Interviewer: The target is excinuclease ABC subunit A from an unclassified Campylobacter, possibly a single domain of it: MKKFLSIVAALAVCANFAFAKNEVKKFSISKALSDPAVKSVLDPSVKLSFGKKGGGKKITGLISSNKKANKVGKSEEEACFRAFASAMISFQERAKREGGNKAVNLSSYYYKHEFVSDKEFECGIGNIMVGVTFRGYIAK

The starting minibinder is: NDFEDVLEELYEELFIGVPDDEDAEEFMRQFMRSFRRFRAAARRSGLDRFLSEEQLLRIFFIAFASRYFDRQFDEALRRRRRRRRRRRRR

Co-folded model of the target and the binder:
């Protein structure tokens, strides 16, 4: 009885939990790319270039990737690095499908707000989730 | 109605900013399939006497989303490890 009522009370609190407005924070791209977990999932054969950087011939139009990560049990940085990695995987896989070898001019586009930087990316921090949006091109 | 409104709210909070996100559609399809199972289990246990359908939806959404995105990352890690093993054996 007591355990059941405690479980129901906890679930009722969670059920009334409203998602807070996301706070947007900036994180280091170089630190994210150096993070062991991020490095473990990325393909080094497909180059990633951020901001105004990136050469080659663009072979696609502008592409977007919107990725989320679980924040529960993680620091904001750890969660945002996972969301970042997921977006980069999306671009790397698209590069392979298009016959390109790099993704270029990668910039944040969270909630349609463009943030062009070769040093930082934007990540929205919610109560249980984080999210990133990137835009960029595939090139050869 | 309250169910549809909550689902739209949760969908918008996760996926706003990318109107044609195929990942969002796959997420929602898997979510709804699993939610139906969860709701049935909640009815069998009597939990639905204490929690509205909206409350059940919010609870399940939190749990499901957390697991879904952790699974996706873990799957990406496993794929990358397999590719590294193949390169080392060459």
């Amino acid at each position: 009885m007591k355990k059941f009522l405690s479980i129901v009370a906890a679930l009722a609190v969670c059920a009334n939990f409203a998602f807070a407005k996301n706070e947007v924070k900036k994180f280091s791209i170089s630190k994210a790319l150096s993070d062991p977990a991020v490095k473990s999932v990325l393909d080094p054969s497909v180059k990633l270039s951020f901001g105004k950087k990136g050469g080659g011939k663009k072979i696609t139009g502008l592409i977007s990737s919107n990725k989320k990560a679980n924040k529960v049990g993680k620091s904001e940085e750890e969660a945002c690095f996972r969301a970042f990695a997921s977006a980069m995987i999306s671009f790397q896989e698209r590069a392979k499908r298009e016959g390109g070898n790099k993704a270029v001019n990668l910039s944040s586009y969270y909630y349609k707000h463009e943030f062009v930087s070769d040093k930082e990316f934007e990540c929205g921090i919610g109560n249980i989730m984080v999210g990133v949006t990137f835009r960029g091109y595939i090139a050869k | 109605n309250d169910f549809e409104d909550v689902l739209e709210e949760l969908y918008e909070e996760l996926f706003i900013g990318v109107p044609d996100d195929e990942d969002a559609e796959e997420f929602m399809r898997q979510f709804m399939r699993s939610f139906r199972r969860f709701r049935a289990a909640a009815r069998r246990s009597g939990l639905d006497r204490f929690l509205s359908e909206e409350q059940l939806l919010r609870i399940f959404f939190i749990a499901f989303a957390s697991r879904y995105f952790d699974r996706q990352f873990d799957e990406a890690l496993r794929r990358r490890r397999r590719r590294r093993r193949r390169r080392r054996r060459r």

All structures and binding outcomes here are computational predictions, not measurements.

What do the binder replacements E13W, G17E and V18T do?

Designer: They are predicted to leave binding about the same. Trp13 keeps Glu13's contact with target Phe19, adding packing on target Met129 and a backbone hydrogen bond to Lys68. But Thr18 loses Val18's packing on target Asn66, and Glu17 only skims the surface. Gains and losses may cancel. The starting design remains the reference, the best so far, on which each new design is built.

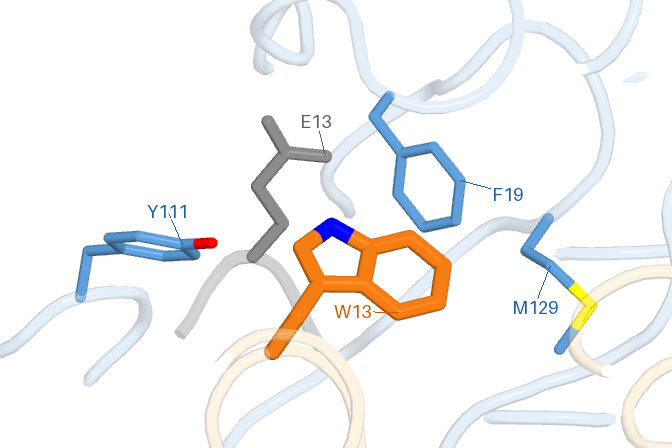
E13W near target Phe19, Tyr111 and Met129, with the old side chain gray, the new one orange and target residues blue. Dashes in these pictures mark polar contacts in a single prediction; the discussion ignores those that don't recur across predictions.

Interviewer: What about V18Q, F73Q and R83Y?

Designer: That design is predicted to bind more weakly. Phe73 rests against target Ala37, Val41 and Arg82. Gln73 hydrogen-bonds to the target's Ser86 and Arg82 backbone but leaves the two nonpolar residues, probably a poor trade. The binder also loses salt bridges from Asp70 to target Arg82 and from Arg80 to target Asp43.

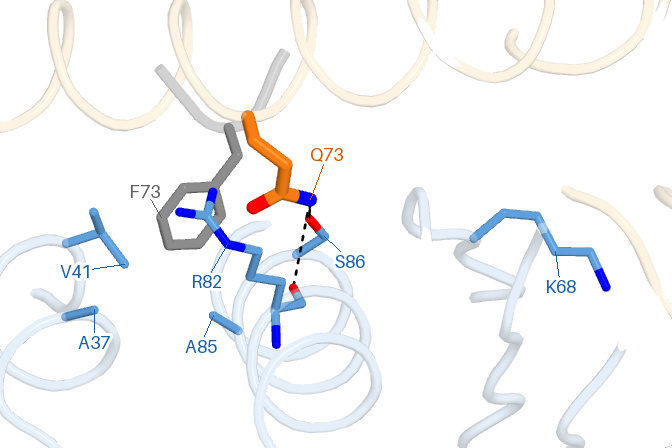
F73Q among target Ala37, Val41, Arg82 and Ser86.

Interviewer: And L10Y, A65F and R80K?

Designer: A large predicted loss. In the reference, Leu10 lies against target Phe19, while Arg80 contacts the target from Ser40 to Asp43. No reliable arrangement emerges for the new complex, so contacts cannot show which replacement is responsible.

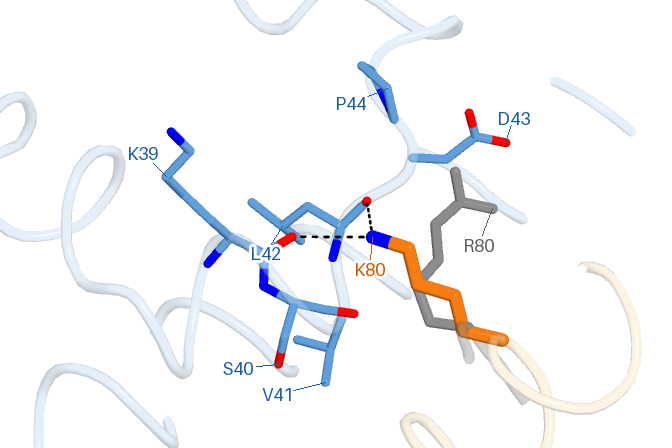
R80K beside target Ser40, Val41, Leu42 and Asp43.

Interviewer: How do L14N, I16P and L77A fare?

Designer: They are predicted to strengthen binding, and this design becomes the reference. The binder shifts, with Asn14 meeting target Ile128 where Leu14 met Lys68 and Met129, and binder Phe15 taking up the Lys68 contact. Pro16 reaches target Tyr110 as well as Ile16's partner, Tyr111. Ala77 largely lets go of target Ser40 and Val41. Proline may steady the binder's loop, though no replacement is tested alone.

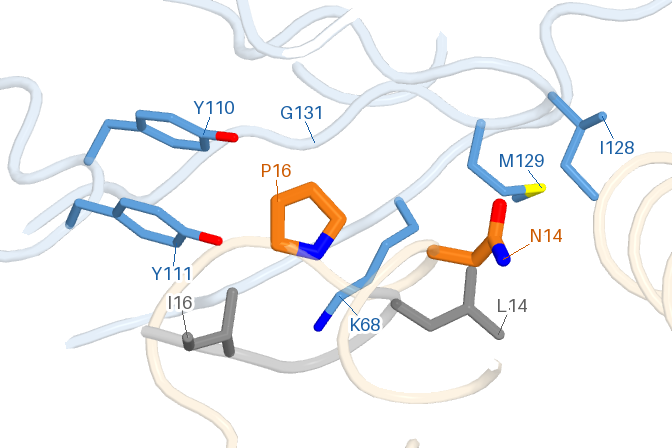
I16P and L14N near target Tyr110, Tyr111 and Ile128, with the old binder overlaid on the new pose.

Interviewer: What happens with F15G, D21Q and S66F?

Designer: Binding is predicted to weaken greatly. Phe66 adds target Val72 to Ser66's contact with Asn70, but Gly15 has only a backbone hydrogen bond to target Lys68 where Phe15 packed against it. Gln21 finds no lasting partner. A floppier loop or excess bulk at position 66 could explain the loss.

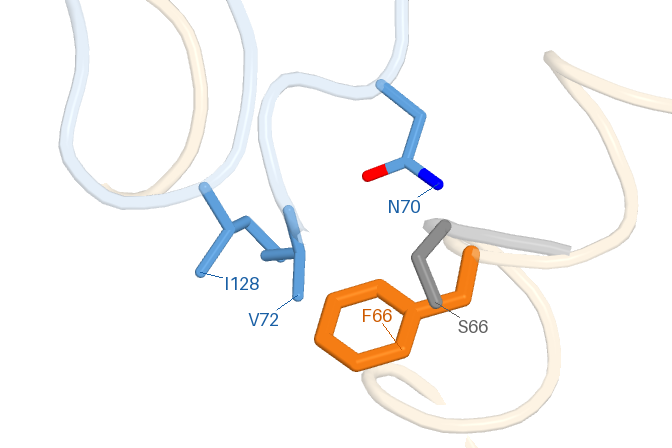
S66F beside target Asn70, Val72 and Ile128.

Interviewer: And A65S, S66V and R84S?

Designer: This design is superior by the score and becomes the reference. Val66 covers target Asn70 and Val72, where serine reached only Asn70, so a compact nonpolar group seems to suit the spot. The binder shifts, and its Gly17 gains a backbone hydrogen bond to target Tyr111. Positions 65 and 84 have little or no contact before or after.

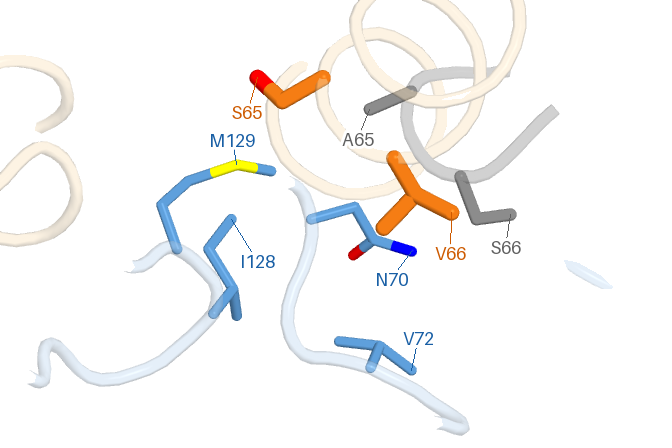
S66V and A65S near target Asn70, Val72, Ile128 and Met129.

Interviewer: What do E13L, D20G and D23E do?

Designer: Together they are predicted to be harmful. Glu23 preserves Asp23's salt bridge to target Lys67, and the other two positions give up only glancing contacts. However, binder Gly17 loses its bond to target Tyr111, perhaps because glycine at position 20 loosens the loop.

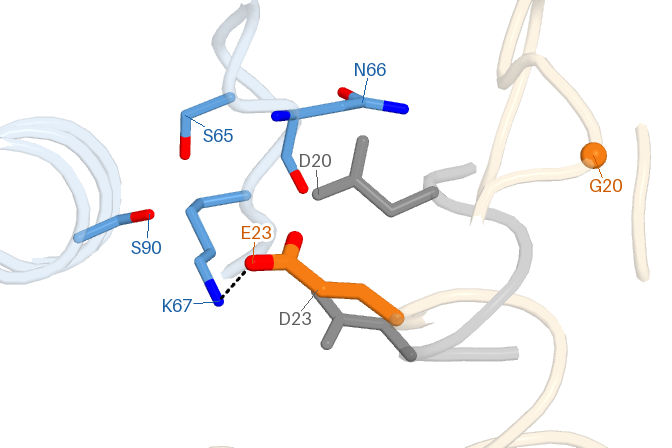
D23E and D20G near target Asn66 and Lys67.

Interviewer: How about F15D, F73L and A77Q?

Designer: The design is predicted to bind far more weakly, and it cannot be placed on the target with confidence. It removes two rings: Phe15, which lies on target Lys68 and Met129, and Phe73, on target Ala37, Val41 and Arg82. Lost nonpolar packing is a plausible cause.

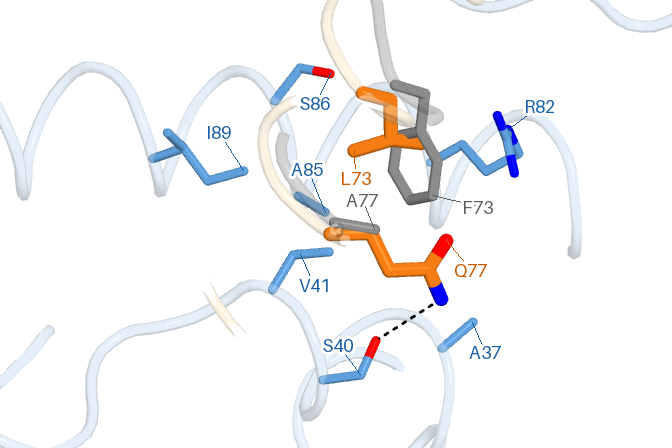
F73L and A77Q near target Ala37, Ser40, Val41 and Arg82.

Interviewer: And S45A, R79N and R87D?

Designer: They are predicted to be harmless but bring no gain, so the reference stays. Positions 45 and 79 have little or no contact to lose. Asp87 gives up Arg87's salt bridge with target Asp43, suggesting that this pair near the binder's end matters little.

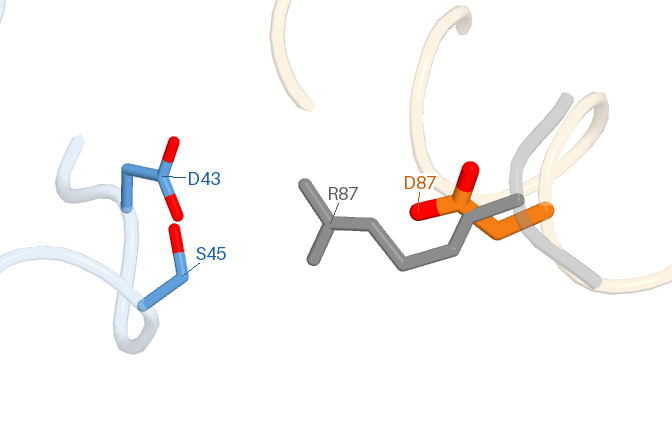
R87D beside target Asp43 and Ser45.

Interviewer: What comes of P16L, G17F and D20Y?

Designer: Predicted binding hardly changes, and they are not kept. Leu16 abandons Pro16's seat on target Gly124, Gly126, Met129 and Val130. Phe17 exchanges Gly17's backbone bonds to target Tyr110 and Tyr111 for packing on Asn22 and Tyr111, while Tyr20 has no steady partner. The ring at position 17 may compensate as the binder shifts.

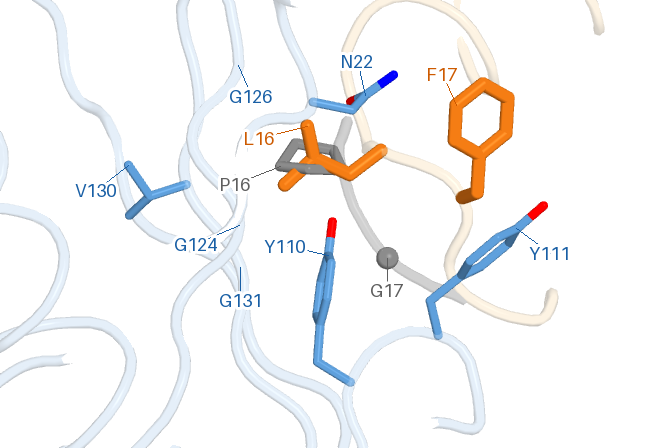
P16L and G17F among target Asn22, Tyr110, Tyr111 and Val130.

Interviewer: What about D20E, I59F and I62P?

Designer: The design is level with the reference by the score and does not replace it. The old residues only graze target Asn66, Ala9 and Ile128, respectively, and the new ones do no more. Proline usually disturbs a helix, but although the binder shifts, no net cost appears.

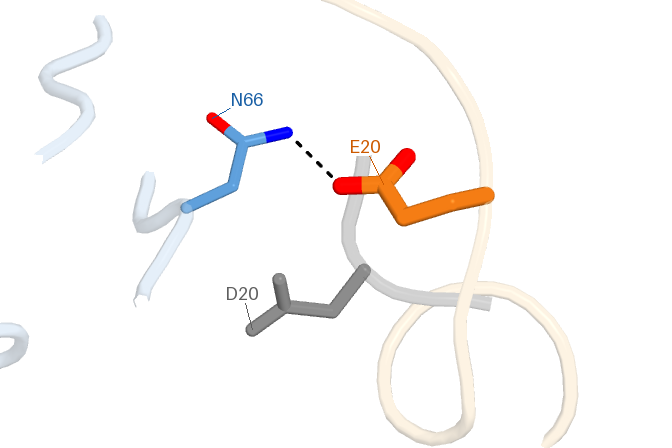
D20E beside target Asn66, with the old binder overlaid on the new pose.

Interviewer: And D23N, F60M and F73M?

Designer: They are predicted to weaken binding sharply, leaving no dependable model of the complex. Asn23 lacks the charge that pairs Asp23 with target Lys67, and Met73 puts a flexible chain where a ring meets target Val41. Phe60 has no steady target contact but might support the binder's fold. Any of these could contribute.

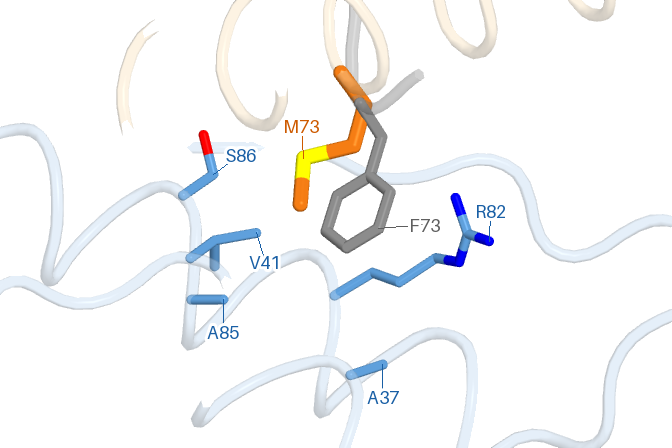
F73M among target Ala37, Val41 and Arg82.

Interviewer: How do V66S, F73Y and R87D fare?

Designer: That design is inferior by the score. Tyr73 keeps the ring's packing on target Val41 and Arg82, adds Ala85 and hydrogen-bonds to the Ala37 backbone. Ser66 bonds to target Asn70 but loses valine's packing there and on Val72, and Asp87 drops the bridge to target Asp43. Since R87D is tolerated in an earlier design, losing Val66 seems the likelier cause.

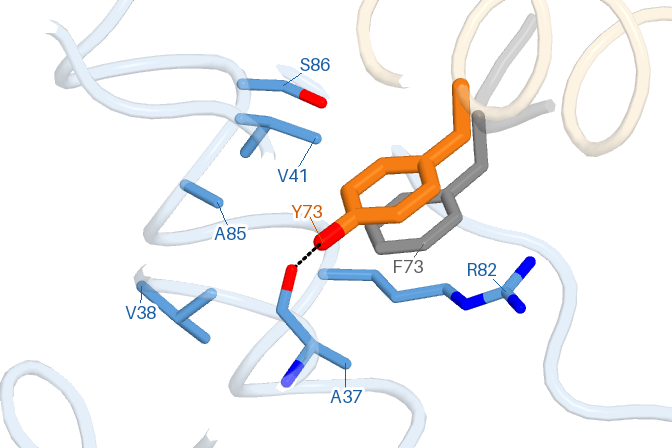
F73Y near target Ala37, Val41, Arg82 and Ala85, with the old binder overlaid on the new pose.

Interviewer: What if F73Y comes with V18D and P19E?

Designer: The design is predicted to bind more tightly and becomes the reference. Where Val18 had a backbone bond to target Asn66, Asp18 has one to Lys68, lies against Tyr111 and forms a salt bridge with Lys112. Glu19 turns proline's faint contact with target Lys68 into a salt bridge, and binder Pro16 gains a backbone bond to that lysine. Tyr73 again bonds to target Ala37. Acidic side chains plausibly suit this lysine-rich surface, though the credit belongs to the set.

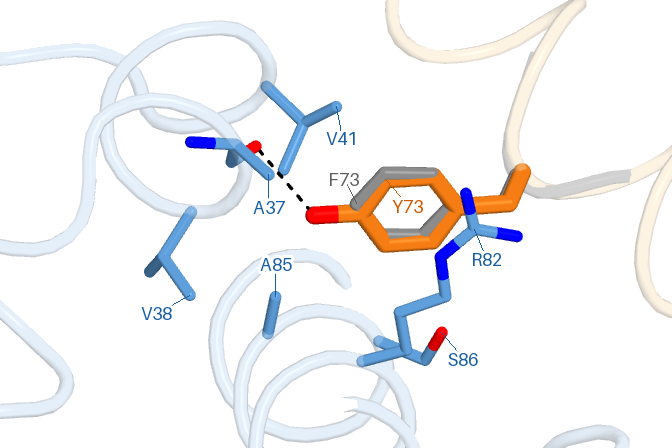
F73Y among target Ala37, Val41, Arg82 and Ala85.

Interviewer: What do D5E, G17P and S34A do?

Designer: They bring a large predicted loss. Positions 5 and 34 have no lasting target contact either way. Pro17 rests on target Tyr111 but lacks glycine's backbone bonds to Tyr110 and Tyr111, and binder Pro16 and Asp18 lose theirs to target Lys68. Proline has no amide hydrogen and restricts the backbone, so it probably distorts the loop.

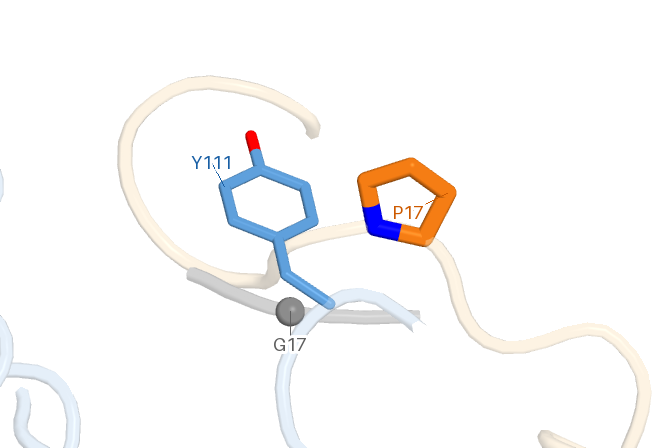
G17P beside target Tyr111, with the old binder overlaid on the new pose.

Interviewer: And G17P with R85G and R90Q?

Designer: This is also predicted to bind far more weakly. Pro17 retains the bond to target Tyr110 here, but the bond to Tyr111 and both to Lys68 vanish again. Positions 85 and 90 hold no steady contact. Two similar losses with different companions point toward G17P.

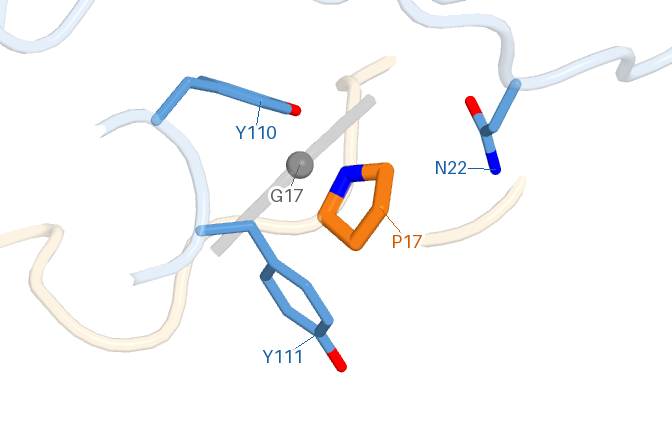
G17P near target Asn22, Tyr110 and Tyr111, with the old binder overlaid on the new pose.

Interviewer: How about P16M, I62L and A76W?

Designer: They are predicted to be very harmful. Leu62 adds target Cys14, and Trp76 packs against target Val41, Ser86 and Ile89, where alanine hardly reached. But Met16 leaves proline's site on target Gly124, Met129 and Val130 for Asn66 and Tyr111, and binder Gly17 loses both backbone bonds. Extra helix packing apparently cannot offset the rearranged loop, and might itself displace the binder.

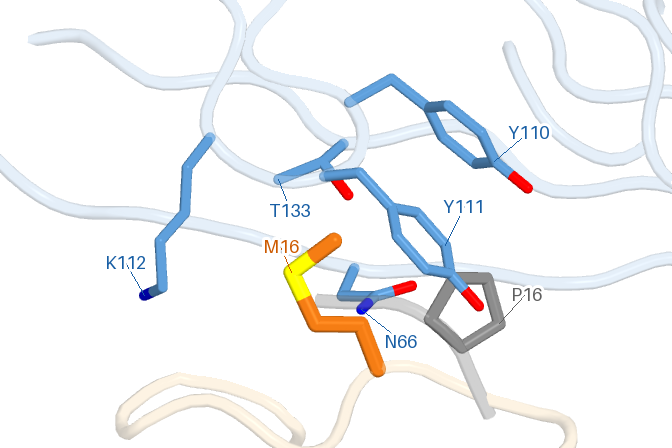
P16M near target Asn66, Tyr110 and Tyr111, with the old binder overlaid on the new pose.

Interviewer: What happens with V66D, F69W and A77T?

Designer: The design is far inferior by the score, and it docks differently. Asp66 hydrogen-bonds to target Asn70 and touches Met129 but loses Val72. Trp69 keeps Phe69's contacts with target Lys68 and Met129 while trading Ala69 for Lys67, and Thr77 meets target Val41. Charge at position 66 or bulk at 69 may upset the fit.

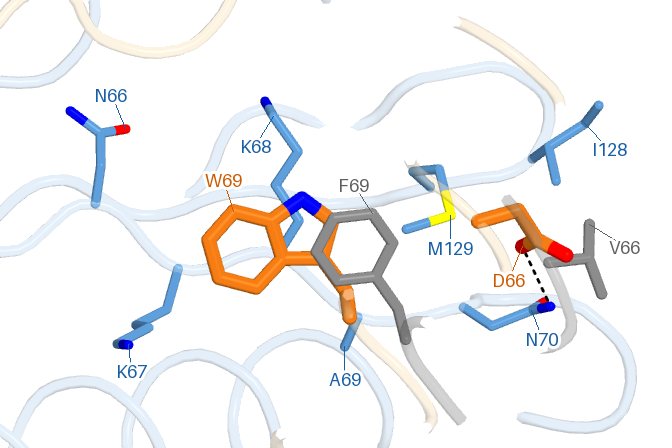
F69W and V66D near target Lys67, Lys68, Asn70 and Met129.

Interviewer: Which design is best overall?

Designer: The one carrying L14N, I16P, V18D, P19E, A65S, S66V, F73Y, L77A and R84S. It is predicted to bind far more tightly than the start, with a confidently modelled interface. Its sequence is: NDFEDVLEELYEENFPGDEDDEDAEEFMRQFMRSFRRFRAAARRSGLDRFLSEEQLLRIFFIAFSVRYFDRQYDEAARRRRRRSRRRRRR

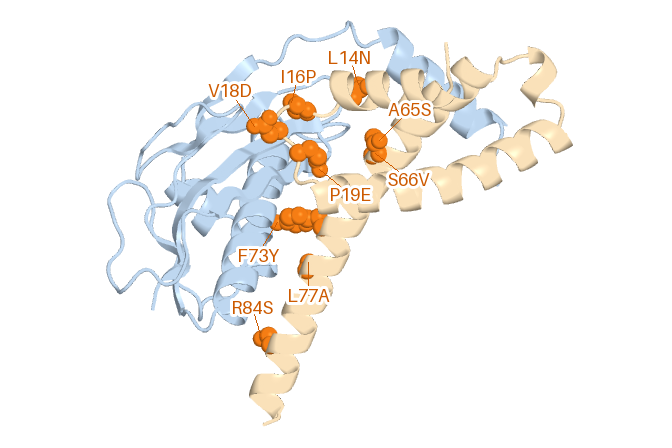
The whole final complex, with the target pale blue, the binder pale orange and side chains that differ from the start as orange spheres.

Interviewer: What does this target want from a binder?

Designer: The predictions favor two contact regions, though grouped replacements make each residue's role an inference. In the binder's loop, they favor Phe15 and Pro16 packing around target Met129, and Gly17 making backbone bonds to target Tyr110 and Tyr111. Acidic residues at binder positions 18, 19 and 23 pair with target Lys112, Lys68 and Lys67.

Along the binder's third helix, they favor compact, nonpolar Val66 against target Asn70 and Val72, Phe69 against target Lys68 and Met129, and an aromatic ring at position 73 by target Val41 and Arg82. Binder Asp70 keeps salt bridges to target Lys74 and Arg82, as does binder Arg80 to target Asp43.

The predictions argue most clearly against proline at binder position 17, although a design with Leu16 and Phe17 is tolerated. They also disfavor designs that remove the ring at 15 or 73, or put bulk or charge at 66. Added contacts alone do not ensure a predicted gain, especially when the loop's backbone bonds are lost.